Antibody Design Against a Phage Tail Protein

The binder covers a surface of strands and loops on a phage tail protein from Burkholderiaceae, where small polar and hydrophobic side chains lie among charged ones. All structures and binding effects here are computed estimates, and none has been tested by experiment.

Target sequence: MTNPIFPADPKQDSKYYEVELEDPTLRTNMEGGYVVTRPKHTRKPRRTFKSGCTSITTDQRKVLENFYDLVRGGSVIFDWTDPVTGTVFQVRFKEKISFKYTGVGTAQLWDVTFTLEQA

Starting antibody Fv: VH: EVQLVESGGGLVKPGGSLRLSCAASGFTDDNYQMSWVRQTPEKRLEWVATIILLTGTTYFPDSVQGRFTISRDNAKNSLYLQMNSLRAEDTAVYYCARHEQFDDFNIPASWGQGTTVTVSS VL: DIVMTQTPLSLSVTPGQPASISCKSSQSVSRYLGKLLLNWYLQKPGQSPQLLIYLASNRDSGVPDRFSGSGSGTDFTLKISRVEAEDVGVYYCLQRHGMSYTFGGGTKVEIK

Predicted starting complex, target first:
């Protein structure tokens, strides 16, 4: 019954990092619309994260591809460590994972980006 | 009432190995992390390791990567720092620190009293 | 490779007078939803470090309000409005960039 865990290797970095809260002006009644069930403390709005890895190898790219397949894209909630806050969030992929070739000469290197939505 | 007690420090020759322990109690949160931070004889603080116990994920600076590892006791309240291929520059007081969560952030907050490691011929 | 530079290296203060400690980062400190990932610690003589200020400006529980933190980008300051004998020790700033932690070199505060 444990969530899958987002791979620790390759390491995420801040080059592609972004975080947003849900827009409260879009929902005057958003507290009711996005309520994380408050156990007994202050309710938190949902976060959307963009993150990525720079200059990863083709083998490291395959690790991330296999994880994307394991969670069937956006279907399965997984545990993801936010590289900026250090906190583990429960998230899903919001969009498909993206790989960009960045290799030079004989080096086969990639940048990866992905967008996650807090569950 | 968080309590952290480090032990296992001592004198070791260069190239040797040593295992430090951190016994932790007095907290109940589900999303906790622990770090090892060392203080050199020059009083500089240097981060050495972090473990996220929920996921088992570990992080190390380049200076110790491949030489230091973290393991845990089955009891869940003790963590070990295994230090191999020790060098003179590893001489320090080693602290374990428990992170606390402030809003979305995990921040080293509670520190033990430290255990001394001396690497000398 | 992030470098954190603290100034001054040491500071002698007459009791009741203010003190100011600077921490400069070689890169902008990480920002998350308007918050800056920069912390301050105090190590009193013979003790381990203790958290003083988190996220640049927030005092930890039990920290007197004579301590205040401020700053942005690469430049951060810890101020003590009226130094007391119990404030003696070494002050360290800390940032996390990714999952890597970097401390400043420390600033020793003494009473004249």
């Amino acid at each position: 019954m444990t969530n899958p865990i987002f791979p620790a290797d390759p390491k995420q970095d801040s080059k592609y990092y972004e975080v947003e809260l849900e827009d409260p002006t879009l929902r005057t009644n958003m507290e009711g619309g996005y309520v994380v069930t408050r156990p007994k403390h202050t309710r938190k709005p949902r976060r959307t994260f963009k993150s990525g890895c720079t200059s990863i190898t083709t083998d490291q790219r395959k690790v991330l591809e296999n994880f994307y397949d394991l969670v069937r894209g956006g279907s399965v909630i997984f545990d993801w460590t936010d590289p900026v806050t250090g906190t583990v969030f429960q998230v899903r992929f919001k969009e498909k994972i993206s790989f960009k070739y960045t290799g030079v000469g004989t080096a086969q290197l990639w940048d990866v980006t992905f967008t996650l939505e807090q569950a | 009432e968080v309590q952290l007690v480090e032990s296992g420090g001592g004198l070791v020759k260069p190239g040797g190995s040593l295992r430090l322990s951190c016994a932790a109690s007095g907290f109940t949160d589900d999303n906790y992390q622990m770090s090892w931070v060392r203080q050199t004889p020059e009083k500089r603080l240097e981060w050495v390791a972090t473990i996220i116990l929920l996921t088992g994920t570990t992080y190390f600076p380049d200076s110790v990567q491949g030489r230091f590892t973290i393991s845990r006791d089955n009891a869940k309240n003790s963590l070990y720092l295994q230090m191999n291929s020790l060098r003179a520059e590893d001489t320090a007081v080693y602290y374990c620190a428990r992170h606390e969560q402030f809003d979305d952030f995990n921040i080293p907050a509670s520190w033990g009293q430290g255990t001394t490691v001396t690497v000398s011929s | 490779d992030i470098v954190m530079t603290q100034t001054p290296l040491s500071l002698s203060v007459t009791p009741g007078q203010p003190a100011s400690i600077s921490c400069k980062s070689s890169q902008s400190v990480s920002r998350y939803l308007g918050k800056l990932l920069l912390n301050w610690y105090l190590q009193k003589p013979g003790q381990s470090p203790q958290l003083l200020i988190y996220l640049a400006s927030n005092r930890d529980s039990g920290v007197p309000d004579r301590f205040s933190g401020s700053g942005s980008g690469t430049d951060f300051t810890l101020k003590i409005s009226r130094v007391e004998a119990e404030d003696v020790g070494v002050y360290y700033c800390l940032q996390r960039h990714g999952m890597s932690y970097t401390f400043g070199g420390g600033t020793k505060v003494e009473i004249k």

H: and L: mark the heavy and light chains, each numbered sequentially; target residues have no prefix. Each mutant is made from, and compared with, the baseline, meaning the best design so far.

What happens with H:N31M, H:L54A, H:D104Q and H:F105S? H:N31 has no steady contact, H:L54 rests on V88 and H:F105 on T85. H:D104 forms salt bridges with K44 and R47, lies against F89 and hydrogen-bonds to T87 through its backbone.

Result: The predicted effect is strongly negative, with no reliable binding pose. Lost charge pairing and reduced hydrophobic contact may both contribute.

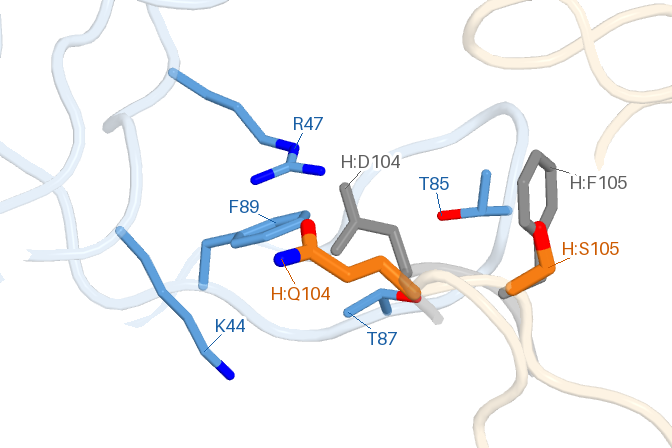
H:D104Q and H:F105S near K44, R47 and T85, with old side chains gray, new ones orange and target residues blue. Only one of the repeated predictions is pictured each time, with dashes for its possible hydrogen bonds; only those that persist from model to model count as bonds in the text.

How do H:L54T, H:D104A, L:Y32W and L:G98S fare? Besides the V88 contact and the salt bridges, these involve L:Y32, against Y17, V19, V84 and T85, and L:G98, which grazes P83.

Result: A large negative effect is predicted, and the placement is uncertain. Alanine cannot pair with K44 or R47, and tryptophan may crowd the tyrosine's site.

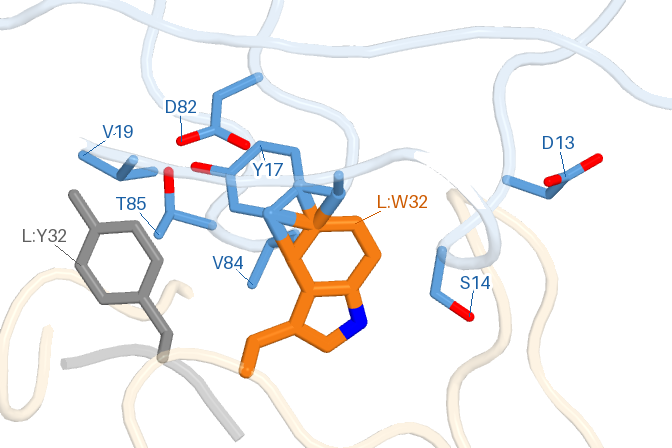
L:Y32W among Y17, V19, V84 and T85.

What about H:N31T, H:F105Y, L:S30A and L:R96E? H:N31 is free, H:F105 touches T85, L:S30 brushes V84, and L:R96 hydrogen-bonds to the backbone of V84 and T85.

Result: The predicted effect is sharply negative, without a dependable pose. Glutamate cannot donate hydrogen bonds to backbone carbonyls as arginine can, a plausible cause.

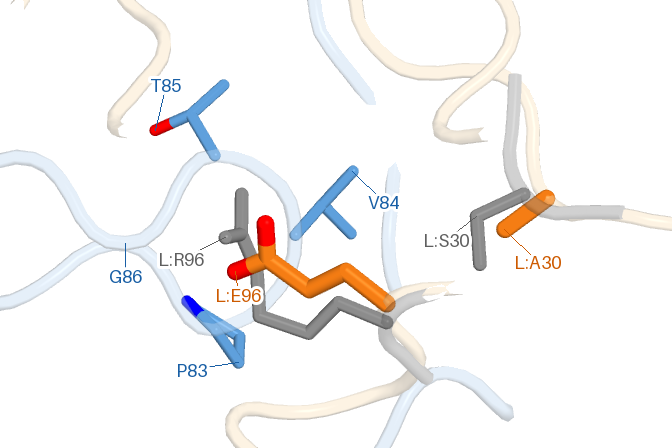
L:R96E and L:S30A near V84 and T85, overlaid on the baseline pose.

What follows from H:D103L, H:D104T and L:L33I? Both aspartates pair with K44, H:D104 also with R47, and L:L33 contacts V19 and L21.

Result: No convincing complex forms, and the predicted effect is strongly negative. Removing both acids probably leaves the basic patch without a partner.

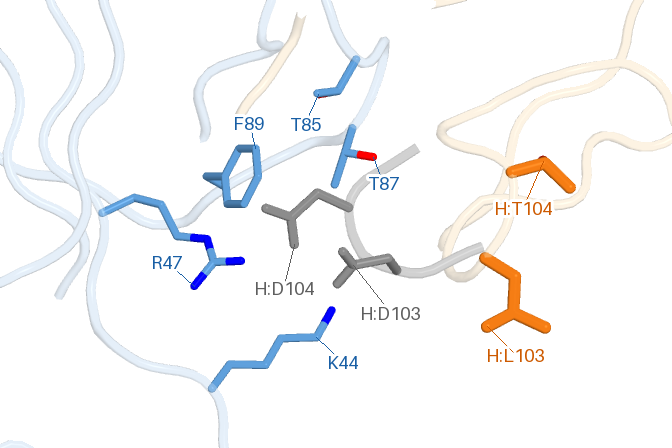
H:D104T and H:D103L near K44 and R47, overlaid on the baseline pose.

How does a mutant with H:Q33N, H:D104F, L:R31S and L:R96N compare? H:Q33 bonds to the G86 backbone and L:R31 skims V84, while H:D104 holds K44 and R47, and L:R96 holds V84 and T85.

Result: The predicted effect is heavily negative, with no trustworthy pose. Phenylalanine lacks the charge for the salt bridges, and asparagine may fall short of the target backbone.

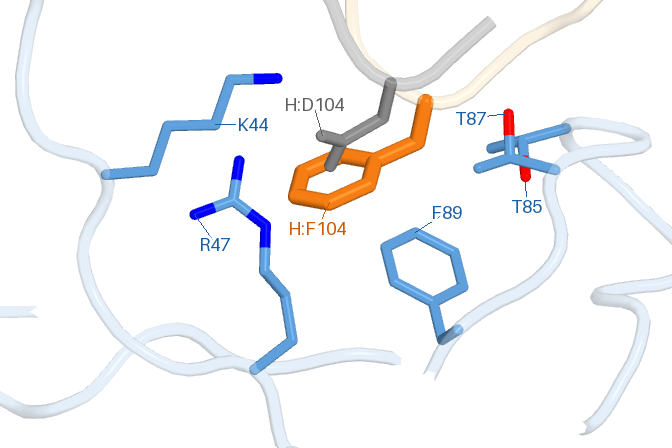
H:D104F near K44, R47 and F89, overlaid on the baseline pose.

And H:T57L, H:Y59F, H:D104N and L:R96N? H:T57 touches A8 and H:Y59 grazes T81; the other two again engage the basic patch and the V84–T85 backbone.

Result: The predicted effect is strongly negative and the pose unresolved. Asparagine resembles aspartate in shape, so charge may matter at H:104, though the accompanying changes cloud this.

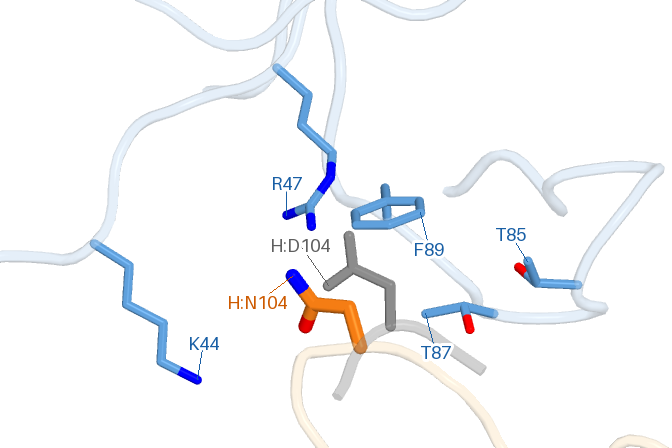
H:D104N near K44, R47 and T87.

What does H:F105V do alone, replacing the ring that rests on T85?

Result: The predicted effect is positive, and this becomes the baseline. Valine still touches T85. H:N106 adds hydrogen bonds to the T85 and G86 backbone and H:Q101 reaches T87, although L:R96 loses its bond to T85. The smaller side chain may let the heavy chain's third loop settle closer.

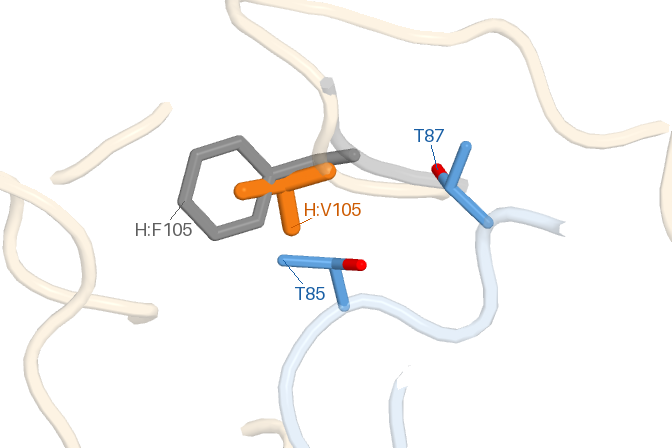
H:F105V beside T85 and T87.

What comes of H:L54F, L:L33I, L:L37I and L:G98F? The leucines contact V88, the V19–L21 stretch and V84, respectively; the glycine skirts P83 and V84.

Result: Here the predicted effect is negative. L:F98 spreads over Q12, D13, S14, Y17, P83 and V84, while L:Y32 loses Y17 and H:D104 loses a backbone bond to T85. The new ring may displace its neighbor, but the contacts do not settle the cause.

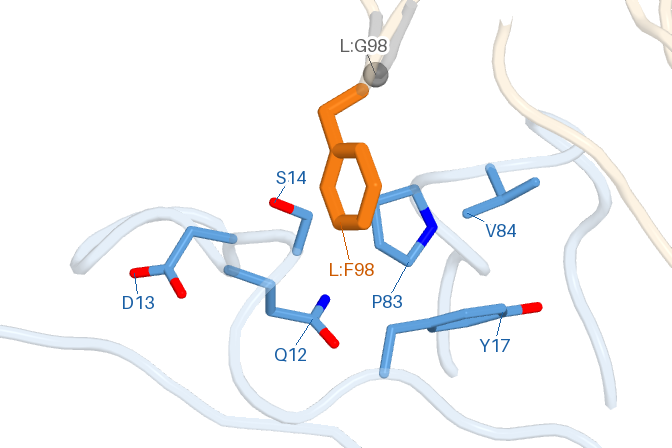
L:G98F among Q12, D13, S14, Y17 and P83.

How do H:N31D, H:G56D, L:Y32N and L:G98V perform? H:N31 grazes V88, H:G56 has no steady partner, L:Y32 lies against Y17, V19, V84 and T85, and L:G98 brushes P83 and V84.

Result: The prediction is a large negative effect. Neither aspartate finds a partner, and L:V98 touches P83. L:N32 bonds to Y17 but gives up V19 and V84, and H:N106 loses its recently gained bonds. Lost aromatic packing is a likely contributor.

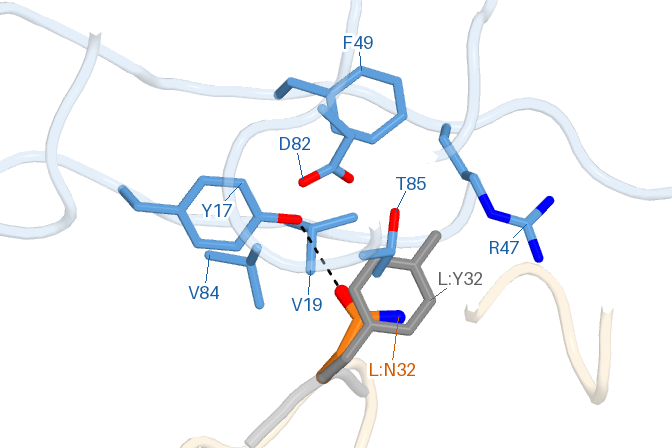
L:Y32N among Y17, V19, V84 and T85.

What about H:T57G, H:N106Q and L:R31Y? H:T57 rests on A8, H:N106 hydrogen-bonds along T85, G86 and T87, and L:R31 skims V84.

Result: With a positive predicted effect, all three changes enter the baseline. H:Q106 keeps the backbone-to-backbone bond with T85 and trades the others for packing on G86 and T87. H:G57 and L:Y31 make only glancing contact, but H:Y59 and the H:T58 backbone now engage K11. Glycine may permit that approach, though no change is isolated.

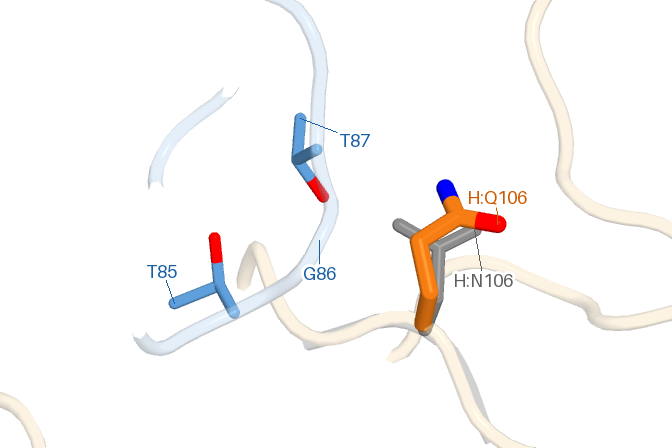
H:N106Q along T85, G86 and T87.

What happens with H:Q33R, H:D104E, H:V105R and L:R96F? The old residues contact G86, the K44–R47 pair, T85 and the V84 backbone, respectively.

Result: The predicted effect is strongly negative, with no credible pose. Although glutamate preserves the charge, these bulkier replacements may crowd the V84–G86 turn, and phenylalanine cannot replace arginine's hydrogen bond.

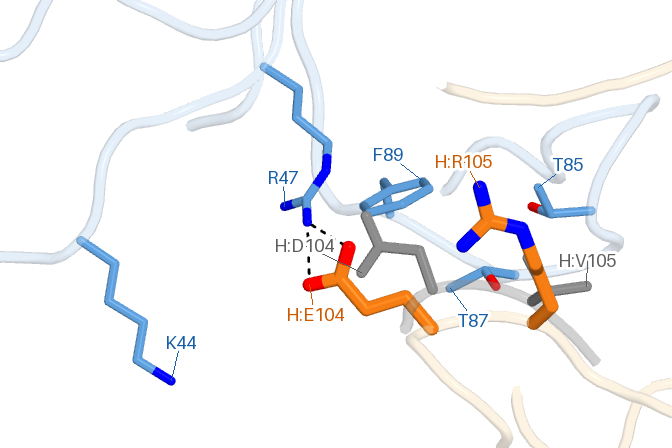
H:D104E and H:V105R near K44, R47 and T85.

What does H:T55N do alone, where threonine touches I5 and V88?

Result: The predicted effect is about neutral, so the baseline stays. Asparagine shifts to A8 while H:L54 picks up I5 and D79, perhaps compensating.

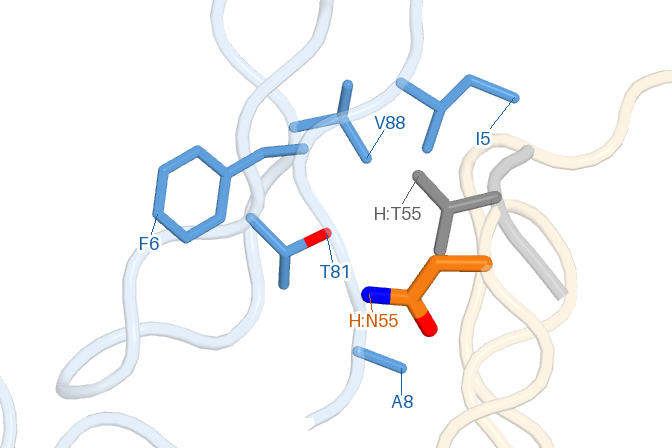
H:T55N near I5, A8 and V88.

How do H:N31G, H:I52L, H:L54V and H:D104E fare? H:N31 and H:L54 meet V88, the former only lightly; H:I52 rests on T81, and H:D104 pairs with K44 and R47.

Result: A large negative effect is predicted, and no pose is reliable. These mostly conservative changes suggest that side-chain length and branching matter, without revealing where.

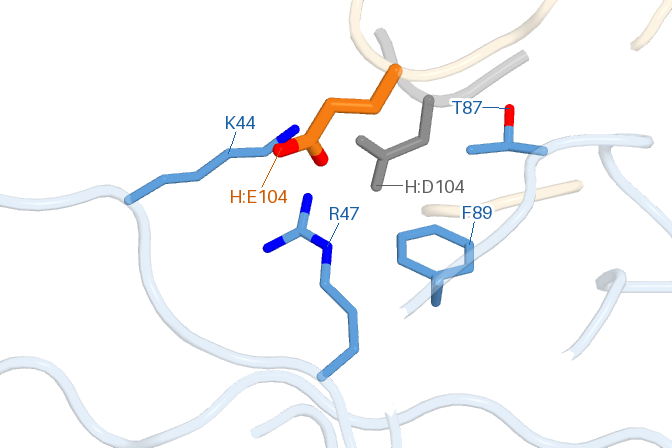
H:D104E near K44 and R47, overlaid on the baseline pose.

What follows from H:Q33N, H:L54R, H:T55N and H:Q101E? H:Q33 bonds to the G86 backbone, H:L54 touches V88, H:T55 touches I5 and V88, and H:Q101 lies on T87.

Result: The predicted effect is positive, and all four are carried forward. H:R54 packs against I5 and V88 and forms a salt bridge with D79. H:N33 keeps the G86 bond, H:N55 moves to A8, H:E101 only grazes T87, and L:R96 regains its T85 bond. Arginine's long stem and charged tip plausibly suit this mixed patch, though it is never tested alone.

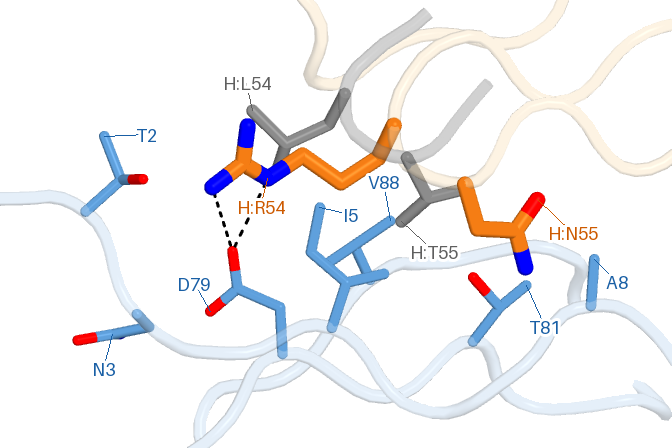
H:L54R and H:T55N near I5, A8, D79 and V88.

And H:I52A, H:R54D and H:E101T? These replace the T81 contact, the arginine spanning I5, V88 and D79, and a light touch on T87.

Result: The predicted effect is sharply negative, leaving the pose uncertain. Aspartate would likely repel D79, and alanine offers T81 little surface.

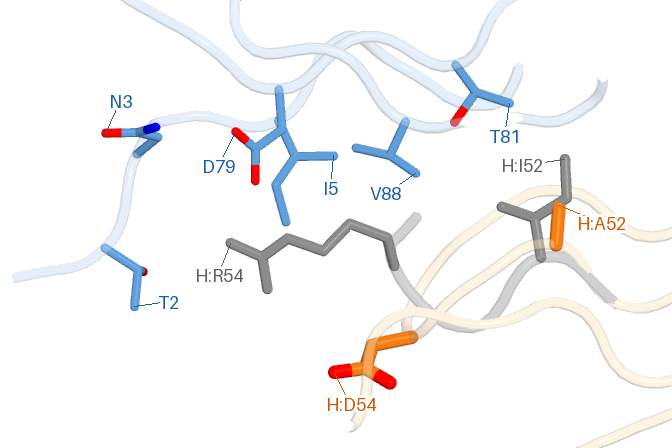
H:R54D and H:I52A near D79 and T81, overlaid on the baseline pose.

What comes of H:Y59R, H:D104N, L:R96L and L:G98P? H:Y59 lies on K11, H:D104 pairs with K44 and R47, L:R96 bonds to V84 and T85, and L:G98 grazes P83 and V84.

Result: The predicted effect is strongly negative. H:N104 keeps a hydrogen bond to R47 but no salt bridge, L:L96 has no steady contact, and proline still only grazes the target. H:R59 puts positive charge beside K11, and H:T58 loses its bond there. Several of these probably add up.

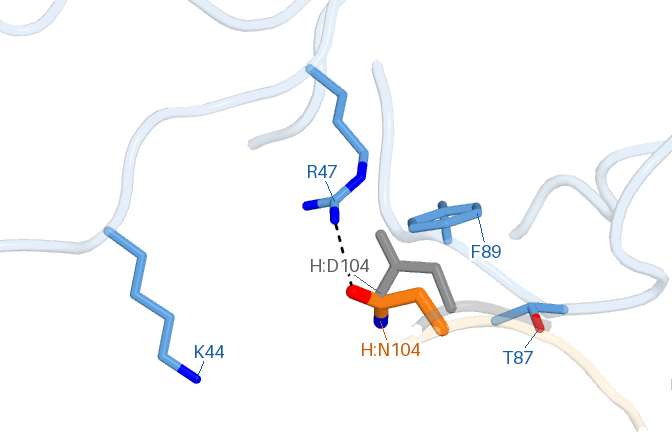
H:D104N near K44, R47, T87 and F89.

How do H:R54E, H:D104N, H:Q106D and L:G98Y compare? The old residues meet D79, the K44–R47 pair, T85–T87 and, lightly, P83 and V84, respectively.

Result: A large negative effect is predicted, with no dependable pose. Giving up the salt bridges at both sites while placing an acid near D79 is a likely explanation.

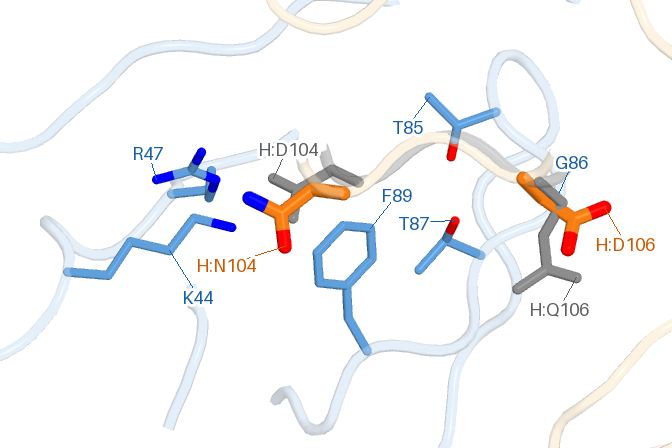
H:D104N and H:Q106D near K44, R47 and T85–T87, overlaid on the baseline pose.

The best design overall carries H:Q33N, H:L54R, H:T55N, H:T57G, H:Q101E, H:F105V, H:N106Q and L:R31Y. Its modeled interface is confident, and its predicted binding is far better than that of the start.

Final sequence: VH: EVQLVESGGGLVKPGGSLRLSCAASGFTDDNYNMSWVRQTPEKRLEWVATIILRNGGTYFPDSVQGRFTISRDNAKNSLYLQMNSLRAEDTAVYYCARHEEFDDVQIPASWGQGTTVTVSS VL: DIVMTQTPLSLSVTPGQPASISCKSSQSVSYYLGKLLLNWYLQKPGQSPQLLIYLASNRDSGVPDRFSGSGSGTDFTLKISRVEAEDVGVYYCLQRHGMSYTFGGGTKVEIK

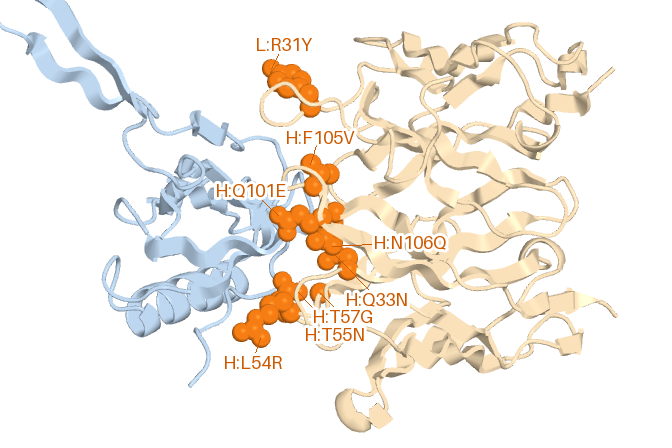
The final complex, with the target pale blue, the binder pale orange and changed side chains as orange spheres.

The predictions favor a binder that grips the V84–T87 stretch with hydrogen bonds from L:R96, H:N33 and the backbones of H:D104 and H:Q106, with a compact valine at H:105 against T85. Complementary charges flank this grip: aspartate at H:104 for K44 and R47, and arginine at H:54 for D79. Packing comes from H:I52 on T81, H:Y59 on K11, L:Y32 on V19 and T85, and L:L33 on V19 and L21.

The predictions argue against replacing H:D104, even with glutamate, or L:R96, and against an acid facing D79, a base facing K11, or added bulk at L:98. Each of these appears only alongside other changes, so the individual penalties remain inferences.